A tyrosine on a short helix near the N-terminus marked one end of the binding site on this target, a mobile element protein from Mycoplasmatota. All structures and binding effects described here were computed, and none was measured.

Target sequence: MTFLPRNYLKQMSNKEKYKIVQGICNVEKANKQSYLLAKQSKSGYIKEAVLEPDNKLERVLNLLEETNKLIIENDFINKYTDKDWYEQYFCKSSYYKHKNNAVEEFLYYYLNS

Starting design: ERERERERDREERALRRFQRAAQAFLSALDRAKRFAKRYVKRNGGSPRTVRRVAQRAEQRAARAFLRLLKEEFQ

This is the structural model for those sequences.
């Protein structure tokens, strides 16, 4: 039984979903970066306050359909990706249809896993 | 029939909870952006300063949002 069915996410605007997905990805990345920096700077003992993240972002990405995973990675995670990266894969209208589907699928798995 | 109705009710309640949390987060993002612009206008700074101030407040809002999701849905 699904906790929040995917079709209910269609009731939110796509622009709102983009902002929500961006927020989630930013926090997940920041947590991983903080862990990596603490790991690099420690003298050899582990302080209890710096725990390895549970990798929820990576688990959700691996549940996504391949096209959707590509979009989430390039549009919401990788900060150096060219803004026109999608042109080698999609026409513009097809790209936005896939992007809308990608944020829905991401939220579905992120909320229900 | 009866089970399908109860499932729909649970799903609608979950949707409303998510929508409320999401609206609070989106509102916080808007407030962070407006605050950053006002702060730089009053205290000086570059466009980079506006982005830095807004980004820090947006990150705090996102963390609060994720905490609510964890409490509500997990």
């Amino acid at each position: 039984m699904t906790f929040l069915p995917r079709n209910y996410l269609k009731q939110m605007s796509n622009k709102e979903k983009y902002k929500i997905v961006q927020g989630i990805c930013n926090v997940e990345k920041a947590n991983k970066q903080s862990y990596l920096l603490a790991k690099q700077s420690k003298s050899g003992y582990i302080k209890e306050a710096v725990l390895e993240p549970d990798n929820k972002l990576e688990r959700v990405l691996n549940l996504l359909e391949e096209t959707n995973k590509l979009i989430i990675e390039n549009d919401f995670i990788n900060k150096y990706t060219d803004k026109d990266w999608y042109e080698q894969y999609f026409c513009k209208s097809s790209y936005y249809k896939h992007k809308n589907n990608a944020v829905e699928e991401f939220l579905y798995y992120y909320l229900n896993s | 029939e009866r089970e399908r109705e109860r499932e729909r009710d649970r799903e609608e309640r979950a949707l409303r909870r998510f929508q409320r949390a999401a609206q609070a987060f989106l509102s916080a993002l808007d407030r962070a952006k407006r605050f950053a612009k006002r702060y730089v206008k009053r205290n000086g700074g570059s466009p980079r300063t506006v982005r830095r101030v807004a980004q820090r407040a947006e990150q705090r809002a996102a963390r609060a949002f994720l905490r609510l999701l964890k409490e509500e849905f997990q």

The binder had 74 residues and used two helices. The first ran from that tyrosine, Y8, past the target's M12, E16, K19 and I20. The second lay against the target's G23, I24, V27 and L111.

## F18Y/E72F

Adding F18Y/E72F was predicted to make binding much weaker. The binder's F18 had sat among target L4, M12 and L111, while E72 had no lasting contact. The mutant could not be placed reliably. A hydroxyl may have suited that nonpolar pocket poorly, though neither mutation was tested alone.

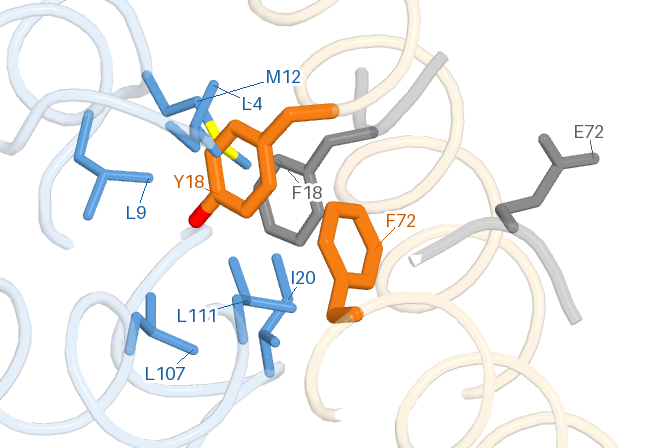
F18Y/E72F laid onto the earlier pose near target L4, M12 and L111, with old side chains gray, new ones orange and target residues blue. Dashes in these pictures mark polar contacts in a single prediction; some don't hold up in repeat predictions, and the text doesn't count them.

## Q23W/L66E

With Q23W/L66E, the binder was expected to bind far less tightly. Its Q23 had only grazed target E16, but L66 had rested on I24 and V27. No dependable pose emerged, plausibly because a carboxylate now faced those hydrocarbon side chains.

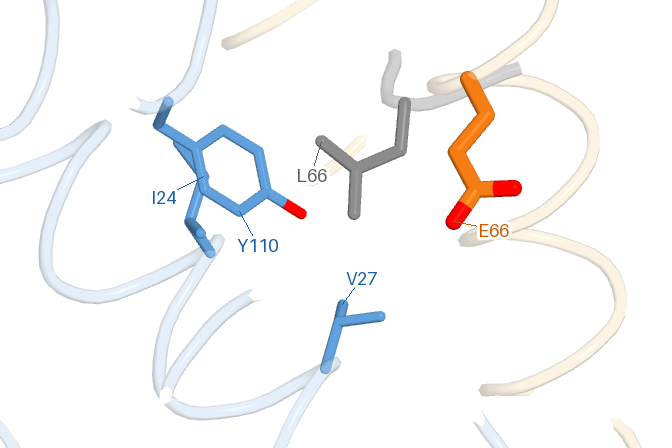
L66E beside target I24, V27 and Y110.

## L26E/F65L

According to the model, L26E/F65L likely diminished binding. The binder's L26 had lain along target E16 and K19, and F65 against I20. The mutant's position was uncertain. Repulsion from E16 or thinner cover over I20 could have been responsible.

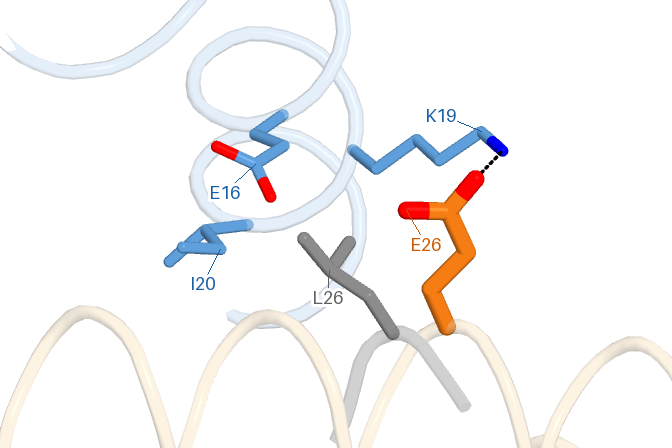
L26E beside target E16, K19 and I20.

## E72M

With E72M in place, binding was expected to stay level with the starting design. The methionine gained a backbone hydrogen bond to target T2, and binder E12 met Y8, without evident benefit.

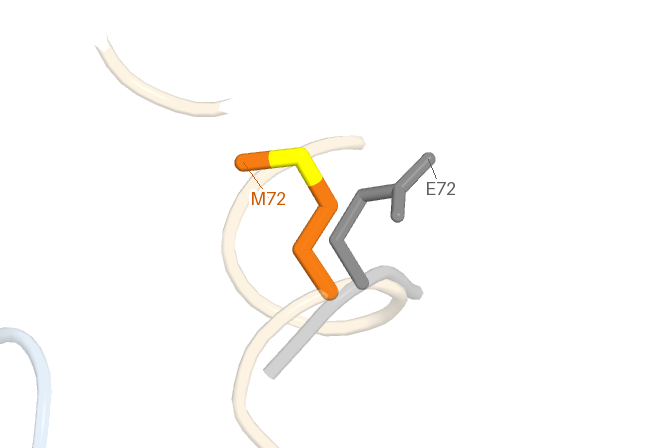
E72M, with no target residue close enough to draw.

## L15E/F18W

Adding L15E/F18W was predicted to make binding tighter. The binder's L15 had touched target L4 and Y8. Glutamate stayed against Y8, formed a backbone hydrogen bond with it and also bonded to Q11. Tryptophan kept the phenylalanine's partners and extended to Y8, L9 and I20, suggesting that the pocket had room for a larger ring. Credit could not be divided, and both mutations entered the best design so far.

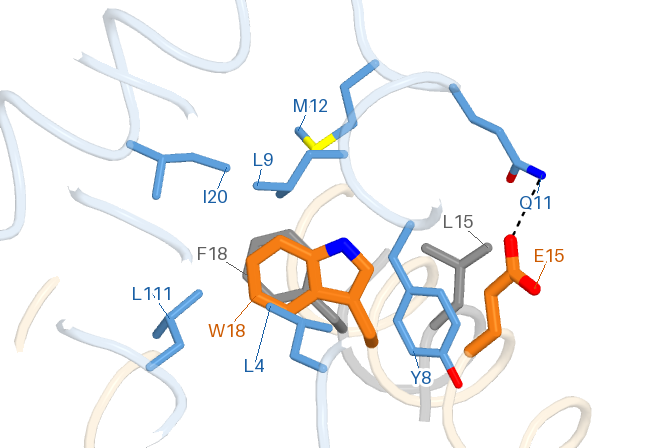
F18W and L15E among target L4, Y8, L9, Q11, M12, I20 and L111.

## A14T/E15D

With A14T/E15D, the binder was expected to bind less tightly. Position 14 exchanged a glancing contact with target Y8 for one with F3. Aspartate lost the bonds to Y8 and Q11 and only brushed R6 and N7. It had glutamate's charge but apparently lacked its reach.

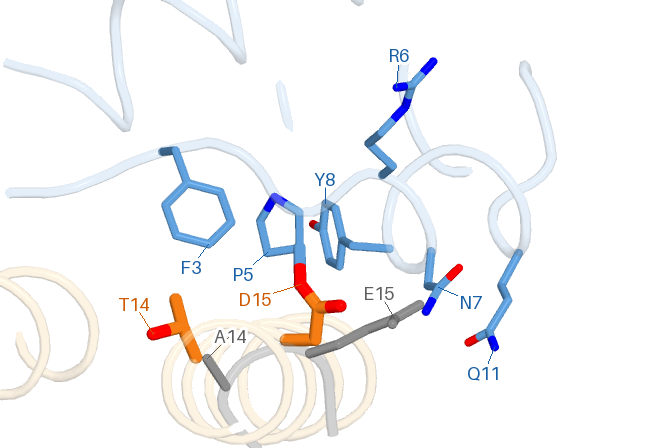
E15D and A14T near target F3, R6, N7, Y8 and Q11.

## A22V

The model indicated that A22V likely enhanced binding. Alanine had scarcely reached target M12 and I20, whereas valine pressed against both. Its extra methyl groups probably filled a nonpolar gap, although binder W18 slipped off target L9. The mutation was carried forward.

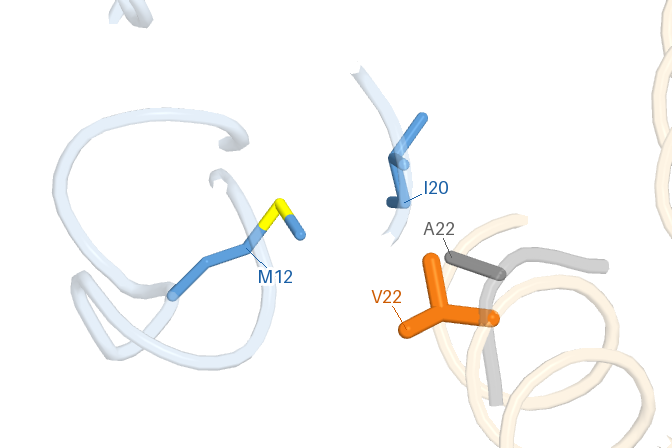
A22V beside target M12 and I20.

## F25E/F73D

For F25E/F73D, binding was expected to fall sharply below that of the best design so far. The binder's F25 had covered target I20, and F73 had met F3. No reliable complex was predicted, consistent with the cost of setting charges against nonpolar surfaces.

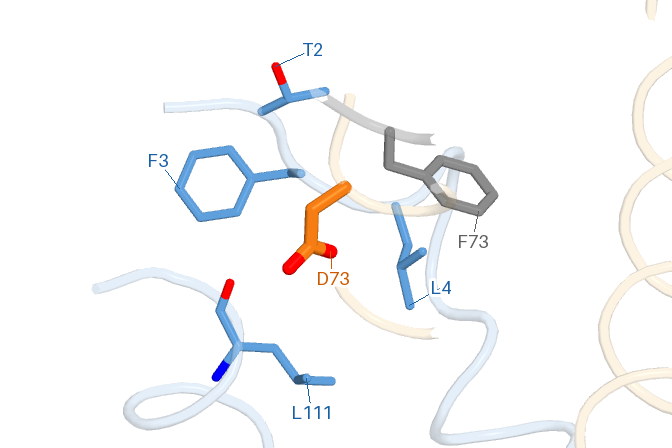
F73D near target T2, F3, L4 and L111.

## F25M/F73Y

Adding F25M/F73Y was predicted to make binding much weaker. Methionine still touched target I20, although binder V22 no longer did. Tyrosine left target F3 for M1, where the backbones formed a hydrogen bond. These modest shifts did not explain so large a loss.

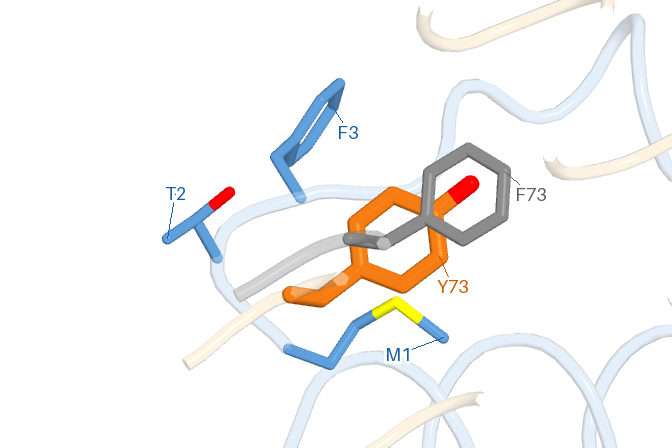
F73Y near target M1, T2 and F3.

## F25N/L26M

With F25N/L26M, the binder was expected to bind about as tightly as before. Asparagine almost lost touch with target I20, while methionine kept E16 and K19 and added K15. One change may have offset the other, but a ring at position 25 did not appear indispensable.

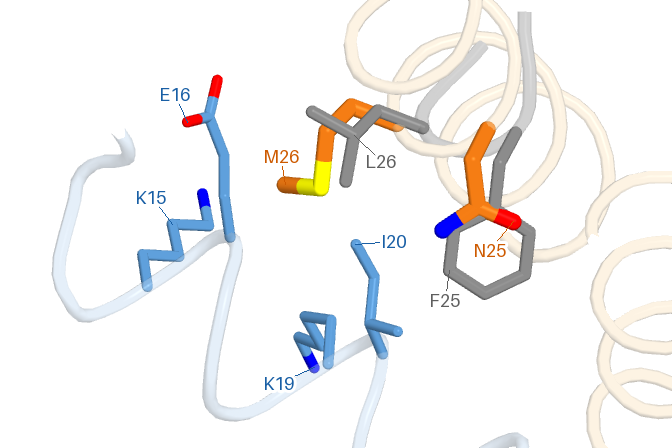
L26M and F25N beside target K15, E16, K19 and I20.

## E15V/F73V

In the model, E15V/F73V likely diminished binding. V15 still leaned on target Y8, but the backbone hydrogen bonds to Y8 from binder positions 11 and 15 disappeared. V73 moved from target F3 to M1. As with aspartate, a short side chain at position 15 may have been at fault.

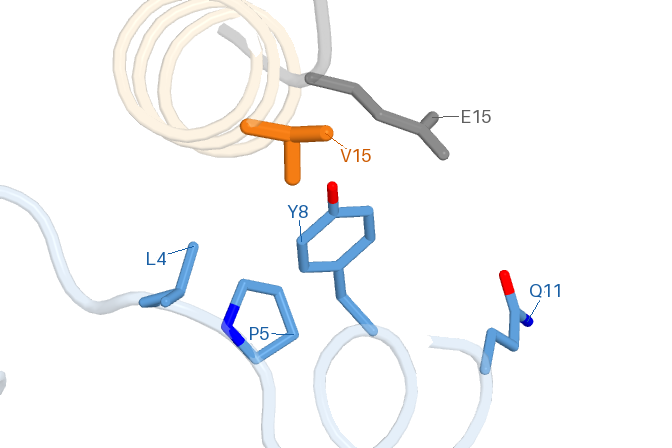
E15V near target L4, P5, Y8 and Q11.

## L26H/L29Q

With L26H/L29Q in place, binding was expected to decrease steeply. Both leucines had lain against target K19, and L26 also against E16. The mutant found no convincing pose. Lysine and glutamate have hydrocarbon stems, which polar replacements may have covered poorly.

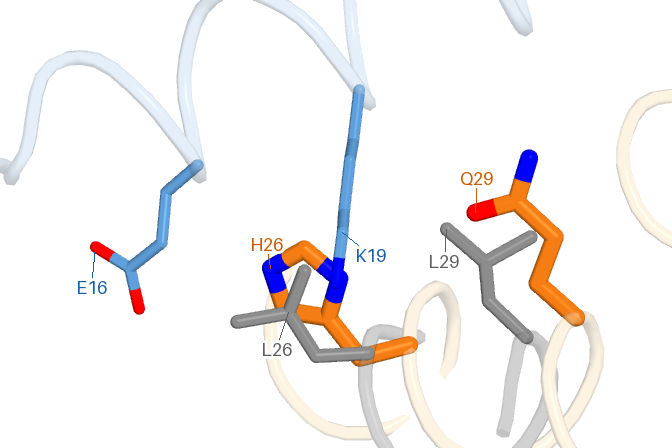
L26H and L29Q beside target E16 and K19.

## E15Y/Q19E/L26M/F73Y

Adding E15Y/Q19E/L26M/F73Y was predicted to leave binding about the same. Y15 kept the backbone bond to target Y8 and bonded to Q11, while binder position 19 lost its faint contact with Q11. M26 again reached target K15, and Y73 traded F3 for M1. Tyrosine at position 73 was thus tolerated in this combination.

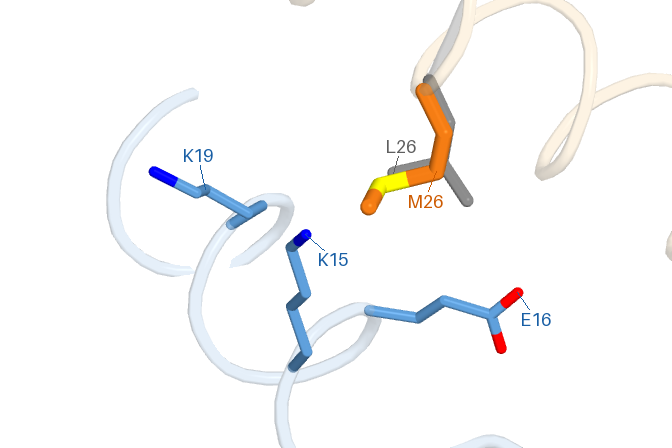
L26M beside target K15, E16 and K19.

## L69V/K70H

With L69V/K70H, the binder was expected to bind more tightly. L69 had only skimmed target F3 and L111, but the smaller valine settled against L111. Position 70 made no steady contact either way. Binder L66 gained target Y110 and binder Q23 bonded to E16, so the helices may have seated better. Both mutations were kept.

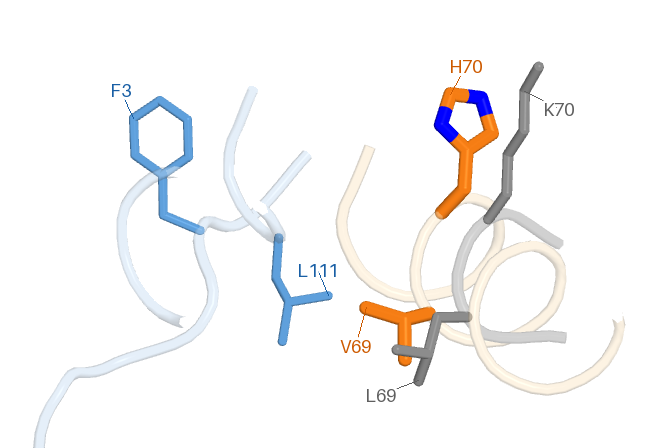
L69V and K70H near target F3 and L111.

## E15Q/Q59E

The model suggested that E15Q/Q59E had little effect on binding. Glutamine reproduced glutamate's contacts with target Y8 and Q11, implying that the charge was unnecessary. Position 59 remained only loosely in touch with target V27 and A30.

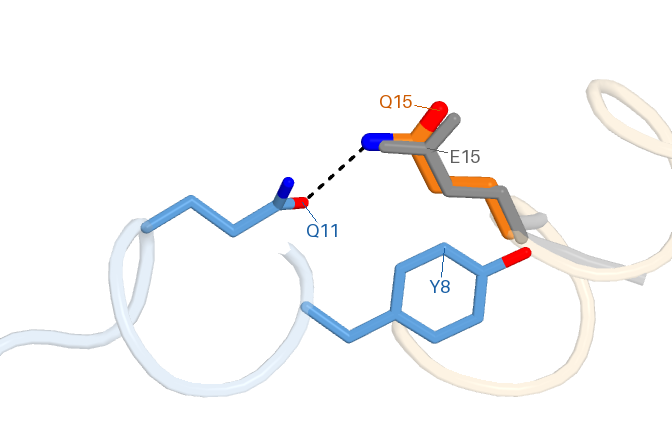
E15Q beside target Y8 and Q11.

## E15F/Q23D

For E15F/Q23D, binding was expected to stay level with the best design so far. Phenylalanine kept the backbone bond to target Y8 and lay against Q11 instead of bonding to it. D23 replaced a hydrogen bond to target E16 with a close approach of like charges, yet no net penalty appeared.

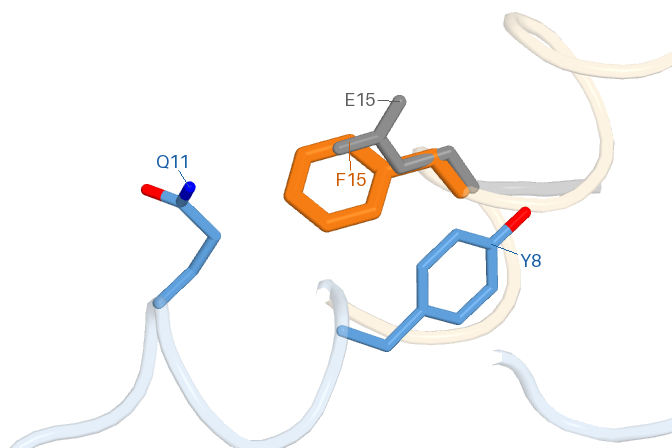
E15F beside target Y8 and Q11.

## L29Y/F65Y

Adding L29Y/F65Y was predicted to make binding far weaker. The binder's L29 had contacted target K19, and F65 had contacted I20. The mutant's placement was unreliable. A hydroxyl near I20 or extra bulk beside K19 might have disturbed the fit.

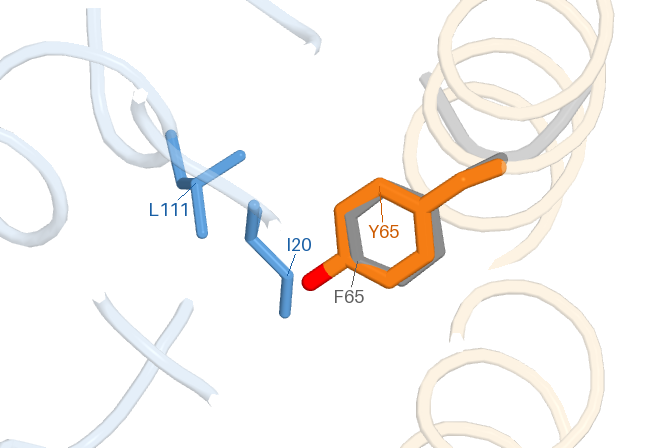
F65Y near target I20 and L111.

## R8L/A14G/A21L/Q59T

With R8L/A14G/A21L/Q59T, the binder was expected to bind more tightly. Threonine rested on target V27, which glutamine had only grazed. Binder L66 also met V27, while V69 left L111. Positions 8 and 21 had no steady target contact, and position 14 still just brushed Y8. Better cover of V27 was a plausible cause, though no mutation was isolated. All four were retained.

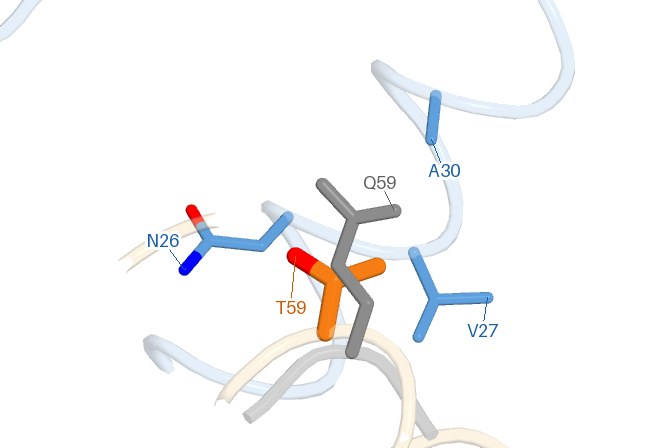
Q59T near target N26, V27 and A30.

## Q19A

According to the model, Q19A likely left binding unchanged. The binder lost its glutamine's packing and hydrogen bond with target Q11, while E15 gained a bond to N7. The lost contact seemed dispensable or replaceable, and the mutation was not adopted.

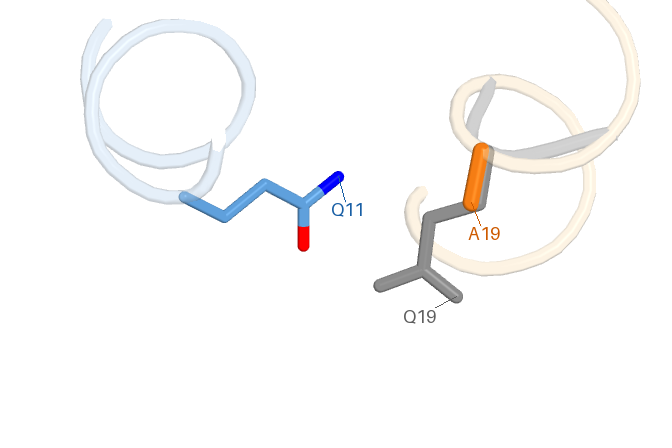
Q19A near target Q11.

## The resulting interface

The best design overall carried R8L/A14G/L15E/F18W/A21L/A22V/Q59T/L69V/K70H. It had a confidently modelled interface and was predicted to bind far better than the starting design.

Final design: ERERERELDREERGERRWQRLVQAFLSALDRAKRFAKRYVKRNGGSPRTVRRVAQRAETRAARAFLRLVHEEFQ

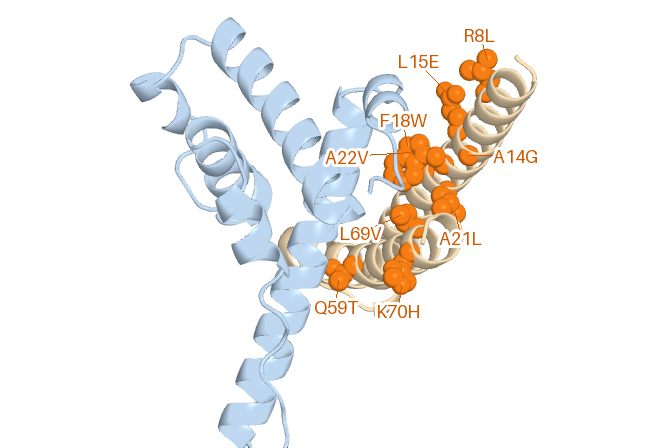
The final complex, with the target pale blue, the binder pale orange and side chains changed from the start as orange spheres.

The predictions favored a nonpolar core on the binder: tryptophan at position 18 among target L4, Y8, M12 and L111, valine at 22 against M12 and I20, and phenylalanine at 65 on I20. Leucine at 66 and threonine at 59 covered target V27. Leucine or methionine at 26, with leucine at 29, suited the stretch around target E16 and K19.

At binder position 15, reach appeared to matter more than charge. Glutamate, glutamine, tyrosine and phenylalanine all supported the backbone hydrogen bond to target Y8, whereas aspartate and valine did not. Side-chain hydrogen bonds from binder positions 19 and 23 seemed optional.

The predictions argued against acidic residues at binder positions 25, 26, 66 and 73, polar replacements for the leucines at 26 and 29, and tyrosine at 18 or 65. Each of these warnings came from paired mutations, so the blame on any single residue remained an inference.